The target is large ribosomal subunit protein uL24 from a Planctomycetota bacterium, or possibly one domain of it.

Target sequence: MHIKNGDEVVVISGNHAGQRGKIVSILKNSDRVLVEGVNLRVKNLRKTQSNPQGGTVEREMPLHISNIALWSDKAGRGVRTRIERSDGKSTRIGIPCGTKFD

Starting nanobody, numbered sequentially: QVQLQESGGGLVQPGGSLRLSCAASGSDFIIKEQGWYRQTPGNQRELVATIDSSGKIEYADSLKGRFTISRENAENTVYLQMNSLKPEDTAIYYCKYKVEELYEPPGRYWGQGTQVTVSS

The predicted pose of the binder on its target:
């Protein structure tokens, strides 16, 4: 699957199926991505004697790329893509909707 | 882990000034953005100001001219100077840091919140 930071994706399987968001980071070594607002973990920060206030932290946890698809507004769903090459440039084309993802 | 320490809030009369500060401590993190948000009961947190790692600043349109965000990079501290305070500015103010960390996915850290009350 050819994906980039900023791509709109939808989760197609697993506990977060149906959720959409933009790719924030791609973890190439593990075939995983971070998707904004998806698989969000929120944790309270430990209070210490030197900093008794605490606080919170929010993180998107990784999703495997097999569980996502590029979102096509034209199709109203996640789509598979093909690569179209022209004049030395590559463009991702949704199947069958024809949407260009670039 | 990153820890945030907020300070500088309190009670002030209309027309007064306050300076909020928020210092980040911890190991093995890189600051990507710092900001201030505020919240009144029953409402969502709203943007006050942000400053990113390149120094680009954004303010909520309604607050331009009265509030100034600044930072001290050597101390990992962000500031909000609030001038000409009005009763409408009464809220809980939160600092927010976006960071990259060595052993965790990137994190968005929120402080506990600092009450600012503008009342005669």
């Amino acid at each position: 699957m050819h994906i980039k930071n900023g791509d709109e994706v939808v989760v197609i399987s697993g506990n977060h199926a149906g959720q959409r968001g933009k790719i924030v980071s791609i973890l190439k070594n593990s075939d995983r991505v971070l998707v904004e607002g998806v698989n969000l973990r929120v944790k309270n920060l430990r209070k210490t004697q030197s900093n008794p206030q605490g606080g919170t932290v929010e993180r998107e946890m990784p999703l495997h790329i097999s569980n996502i698809a590029l979102w096509s507004d034209k199709a109203g769903r996640g789509v598979r893509t093909r690569i179209e090459r022209s004049d030395g440039k590559s463009t991702r084309i949704g199947i069958p909707c024809g949407t260009k993802f670039d | 882990q990153v820890q945030l320490q907020e300070s500088g809030g309190g009670l002030v009369q209309p027309g007064g000034s306050l300076r909020l500060s928020c210092a980040a401590s911890g190991s093995d993190f890189i600051i990507k953005e710092q900001g201030w948000y505020r919240q009144t009961p029953g409402n969502q947190r709203e943007l006050v100001a942000t400053i990113d790692s390149s120094g680009k600043i954004e303010y909520a349109d309604s607050l331009k001219g009265r509030f100034t965000i600044s930072r001290e990079n050597a101390e990992n501290t962000v500031y909000l100077q609030m001038n000409s305070l009005k009763p409408e500015d009464t809220a809980i103010y939160y600092c927010k840091y976006k960071v990259e960390e060595l052993y965790e996915p990137p994190g968005r850290y929120w402080g506990q919140g600092t009450q600012v009350t503008v009342s005669s």

Every structure and every effect on binding described here is a computational prediction, not a measurement.

## Candidate 1: G107A

Problem. The binder's G107, in CDR3, only grazes target V57, E58 and R59. What does G107A do?

Solution. The modelled interface improves, and this becomes the running best. A107 rests against target R59 and binder Q3 meets N51, although binder E104 loses its salt bridge to R41. The added methyl probably supplies packing that glycine cannot.

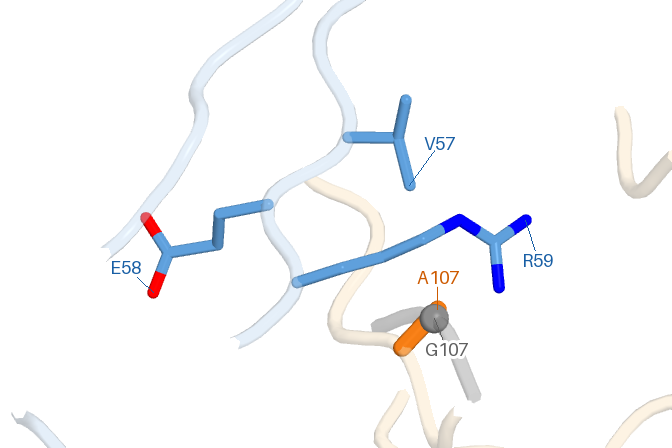
G107A beside target V57, E58 and R59, with the old side chain gray, the new one orange and target residues blue. These views use one predicted model apiece and draw its polar contacts as dashes; the discussion ignores those that don't recur across predictions.

## Candidate 2: P105A, Y109I

Problem. Binder P105 lies against target L34 and R59, and Y109 against L45 and V57. Each hydrogen-bonds to R59, the proline through its backbone. How do P105A and Y109I fare?

Solution. The calculation disfavors them. A105 keeps only the backbone bond and I109 only the V57 contact. The smaller side chains seem to leave target surface uncovered.

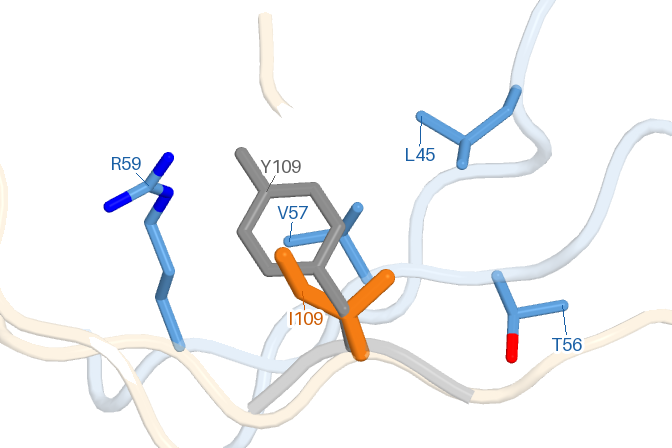
Y109I with target L45, V57 and R59.

## Candidate 3: E101D, R108K

Problem. Binder E101 forms a salt bridge with target R59. R108 lies along target E58, pairs backbones with it, and forms salt bridges to E58 and E60. Are the charge-preserving E101D and R108K tolerated?

Solution. They are predicted to destabilize the complex. D101 loses R59, which pairs with binder E104 instead, and Y109's hydrogen bond disappears. K108 retains only the backbone pairing and the E60 bridge. Reach and shape apparently matter alongside charge.

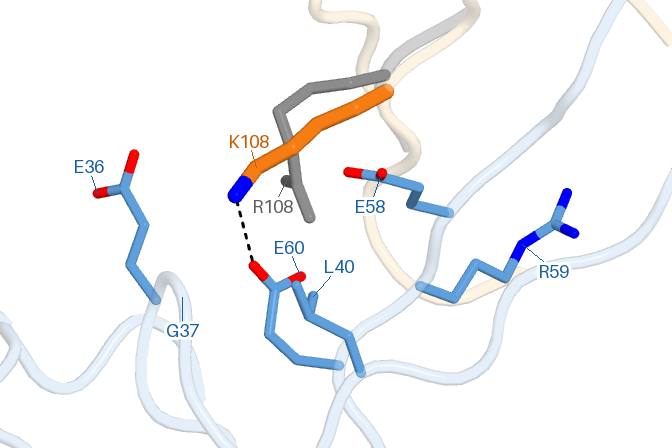
R108K with target E58, R59 and E60.

## Candidate 4: E104D, P105G, R108I, Y109E

Problem. Binder E104 brushes target R59, P105 contacts L34 and R59, R108 holds E58 and E60, and Y109 covers L45 and V57. What follows from E104D, P105G, R108I and Y109E?

Solution. The combination is computed to be highly unfavorable, and the binder cannot be placed reliably. Lost salt bridges and a charge beside hydrophobic residues are plausible causes, but cannot be separated.

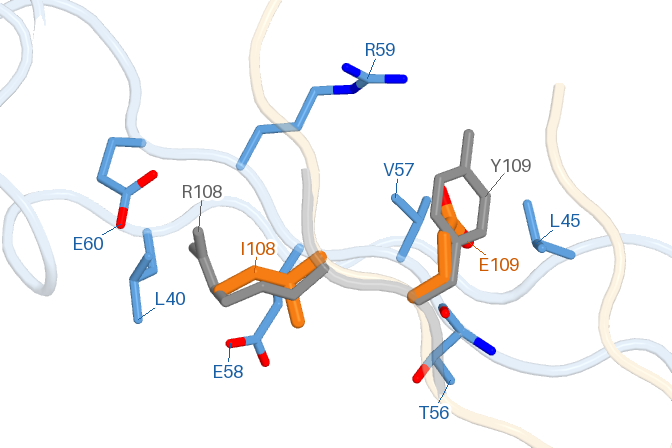
R108I and Y109E overlaid on the earlier complex, near target L45, V57, E58 and E60.

## Candidate 5: R108Y

Problem. Binder R108 pairs with the target's acidic E58 and E60. What happens with R108Y alone?

Solution. The modelled interface deteriorates sharply, leaving no trustworthy binding arrangement. In this loop, tyrosine apparently cannot make up for the lost salt bridges.

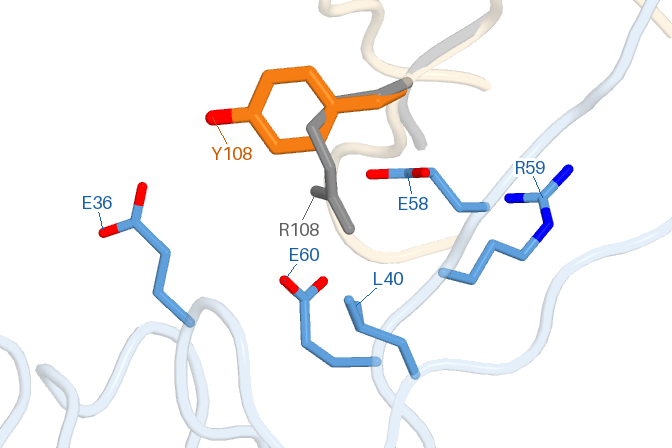
R108Y overlaid on the earlier complex, near target L40, E58 and E60.

## Candidate 6: K98M, P105L, R108A, Y109L

Problem. Binder K98 has no persistent target contact, while P105, R108 and Y109 line the target's V57 to E60 stretch. How do the nonpolar K98M, P105L, R108A and Y109L fare?

Solution. The calculation strongly disfavors them and finds no dependable placement. Removing the polar groups that held target E58, R59 and E60 may be responsible.

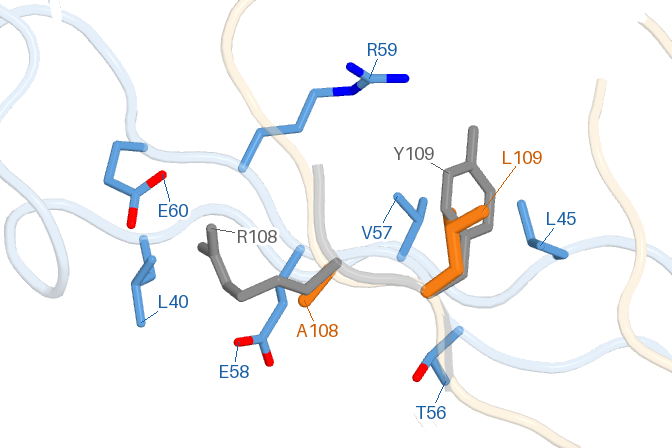
R108A and Y109L overlaid on the earlier complex, near target L45 and V57 to E60.

## Candidate 7: E104I, P106T, A107V, R108N

Problem. Binder E104 and P106 touch the target lightly, A107 meets its R59, and R108 engages E58 and E60. What do E104I, P106T, A107V and R108N do?

Solution. They are predicted to be severely deleterious, and the docking becomes uncertain. Losing arginine may contribute, as may crowding the backbone with β-branched residues.

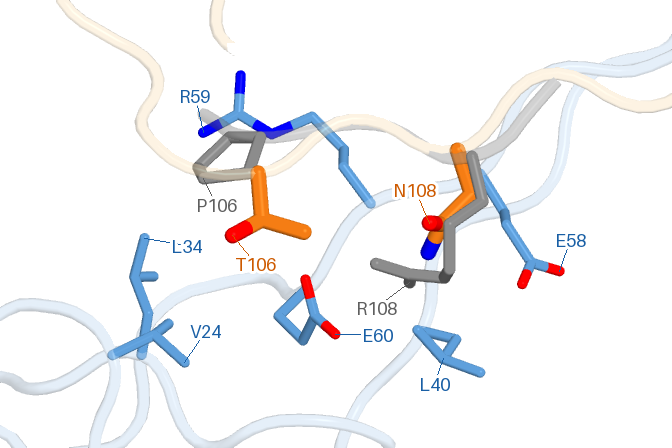
R108N and P106T near target L34, E58, R59 and E60.

## Candidate 8: K98D, E101T, E104T, Y109H

Problem. Binder K98 makes no lasting contact, E101 and E104 face target R59, and Y109 spans L45, V57 and R59. What is expected of K98D, E101T, E104T and Y109H?

Solution. The set is computed to be unfavorable. Of the new residues, only H109 holds a contact, with target V57. Hydrogen bonds from binder P105 to R59 and W110 to E58 also vanish. Stripping R59 of partners probably contributes.

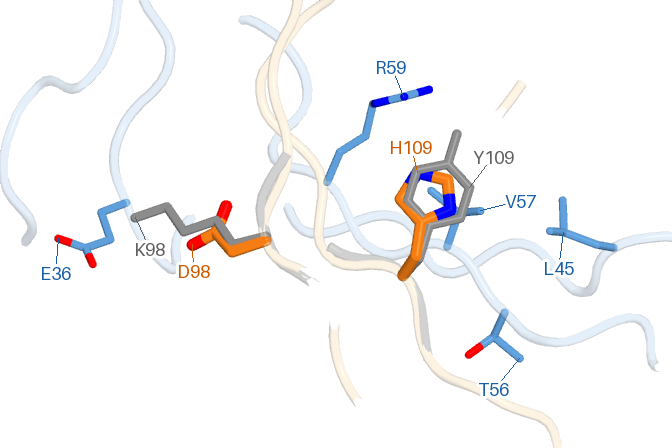
Y109H and K98D with target E36, L45, V57 and R59.

## Candidate 9: P105G, R108Y

Problem. Binder P105 contacts target L34 and R59, and R108 bridges to E58 and E60. What if P105G and R108Y come together?

Solution. The pair is predicted to stabilize the complex and becomes the running best. Y108 lies across target L40, E58 and E60, hydrogen-bonds to E60 and preserves the backbone pairing. G105 makes no lasting contact, and Y109 loses its bond to R59. Only P105G distinguishes this from candidate 5, so removing proline may let the loop seat the tyrosine.

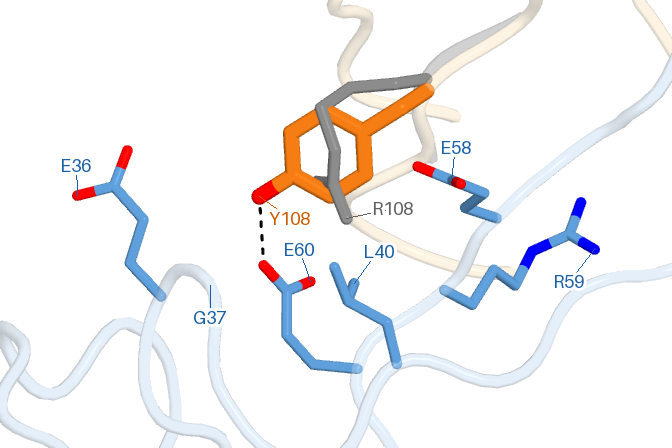
R108Y with target L40, E58 and E60.

## Candidate 10: I57T, E104G, G105H, P106F

Problem. Binder I57, in CDR2, and G105 lack stable contacts. E104 now bridges to target R59, and P106 skims V24, R59 and E60. How do I57T, E104G, G105H and P106F fare?

Solution. The calculation favors them, giving a new running best. H105 meets target L34, F106 covers V24 and E36, and Y109 regains its R59 bond. G104 merely grazes V24, and T57 stays uninvolved. The added ring packing plausibly outweighs the lost salt bridge, though no mutation is tested separately.

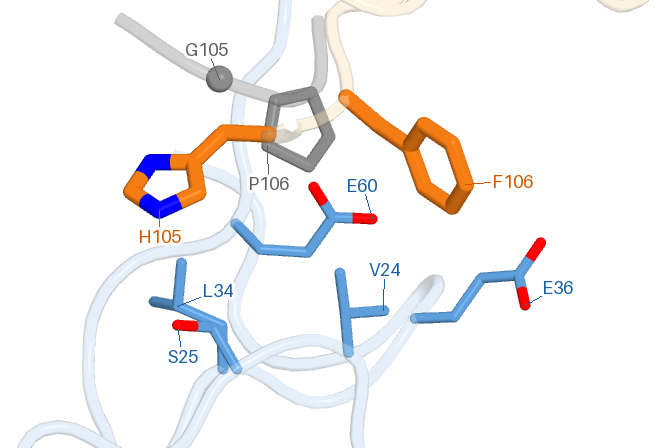
P106F and G105H with target V24, L34 and E36.

## Candidate 11: E101Q, H105D, Y108N, Y109L

Problem. Binder E101 pairs with target R59, H105 touches L34, Y108 covers L40, E58 and E60, and Y109 covers L45 and V57. What follows from E101Q, H105D, Y108N and Y109L?

Solution. The modelled interface deteriorates badly, with no credible placement. Giving up the rings and the charge facing R59 probably removes too much at once.

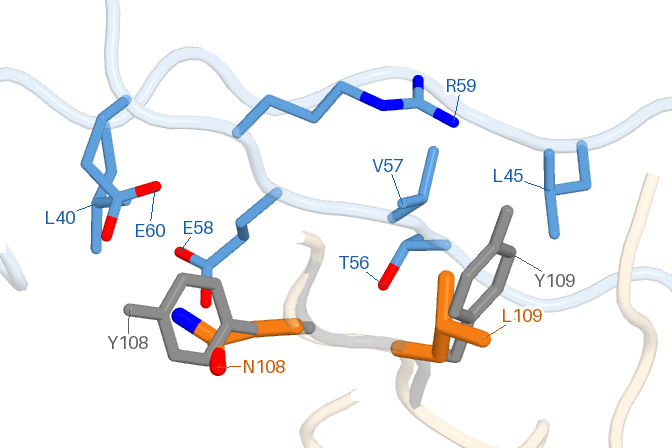
Y108N and Y109L overlaid on the earlier complex, near target L40, L45, V57 and E58.

## Candidate 12: K98R

Problem. In the running best, binder K98 forms a salt bridge with target E36. Does K98R serve equally well?

Solution. It is predicted to be deleterious. R98 hardly reaches E36, suggesting that the bulkier guanidinium fits poorly where lysine's amine sat.

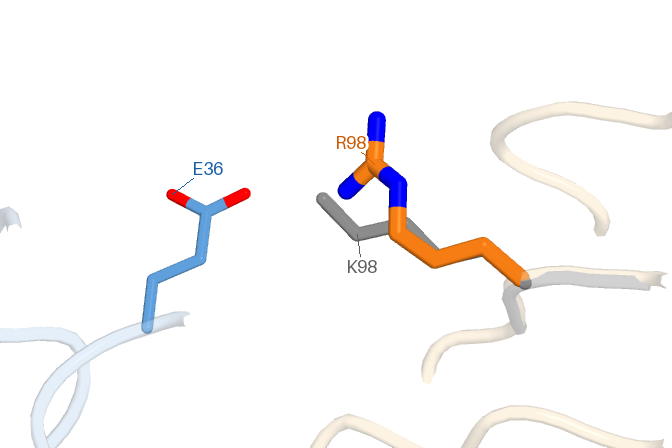
K98R beside target E36.

## Candidate 13: K98Y, H105W

Problem. Binder K98 pairs with target E36, and H105 rests on L34. What do the larger K98Y and H105W do?

Solution. They are predicted to destabilize the complex greatly. W105 contacts target L34 and P62, and G104's backbone bonds to S25. However, Y98 cannot form the salt bridge, and F106 also loses E36. Those losses around E36 may dominate.

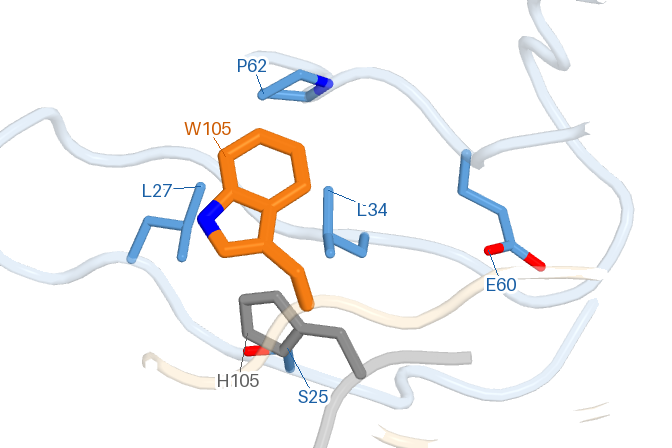
H105W with target S25, L34 and P62.

## Candidate 14: Q34E

Problem. Binder Q34, in CDR1, has no regular target contact. Does Q34E matter?

Solution. It is predicted to be neutral, and the running best stands. E34 finds no target partner either, which probably explains the tolerance.

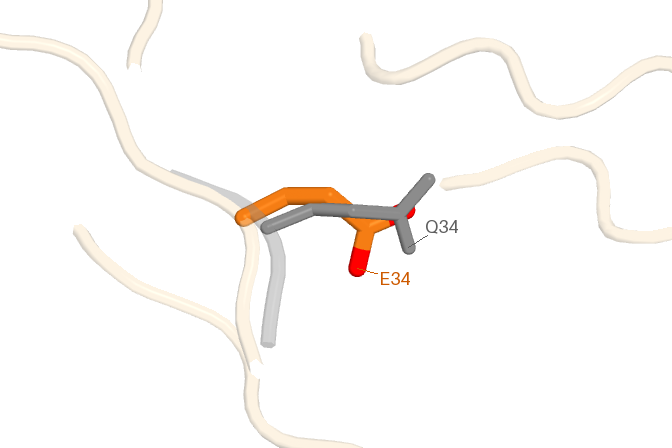
Q34E, with no target residue near enough to draw.

## Candidate 15: F106Y

Problem. Binder F106 lies against target V24 and E36. What does F106Y change?

Solution. The modelled interface is essentially unchanged, and F106 is retained. Y106 makes the same contacts, so the ring appears to do the work.

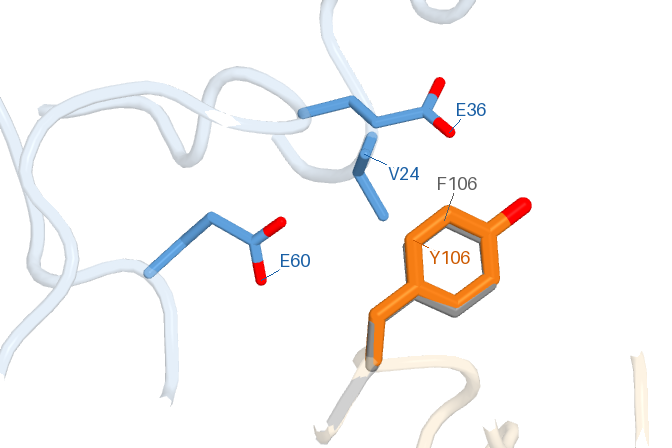
F106Y with target V24, E36 and E60.

## Candidate 16: Y108K

Problem. Binder Y108 covers target L40, E58 and E60. How does Y108K fare beside those glutamates?

Solution. It is computed to be very unfavorable. K108 keeps the backbone pairing and forms a salt bridge to E60, but the ring's packing is gone, and binder H105 and F106 lose their contacts too. Tyrosine seems to brace this version of the loop.

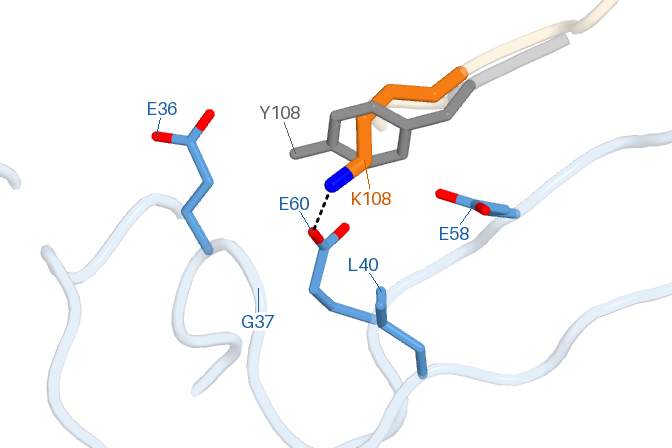
Y108K with target L40, E58 and E60.

## What this target wants

The overall best is candidate 10, which the calculation strongly favors over the start and models with confidence. It carries I57T, E104G, P105H, P106F, G107A and R108Y.

Final sequence: QVQLQESGGGLVQPGGSLRLSCAASGSDFIIKEQGWYRQTPGNQRELVATIDSSGKTEYADSLKGRFTISRENAENTVYLQMNSLKPEDTAIYYCKYKVEELYGHFAYYWGQGTQVTVSS

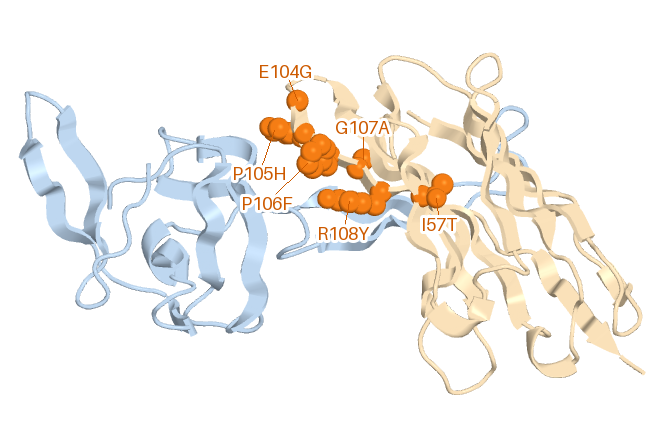
The final complex, target pale blue and binder pale orange, with side chains that differ from the start as orange spheres.

The predictions favor a CDR3 running along the target's T56 to E60 strand, with backbone hydrogen bonds from binder 108 to E58 and framework W110 to T56. Other framework residues contact target N51 and Q53.

On the binder, they favor lysine at 98 for target E36, glutamate at 101 for R59, and alanine over glycine at 107. Rings supply much of the packing: H105 on L34, phenylalanine or tyrosine at 106 on V24 and E36, Y108 across L40, E58 and E60, and Y109 on L45 and V57.

The predictions argue against tyrosine at 108 while proline remains at 105, against lysine at 108, and against arginine at 98. Every candidate replacing E101 or Y109 is also disfavored, though always alongside other mutations. Matching charge alone is not enough here: the favored side chains also fit the target surface and the loop that carries them.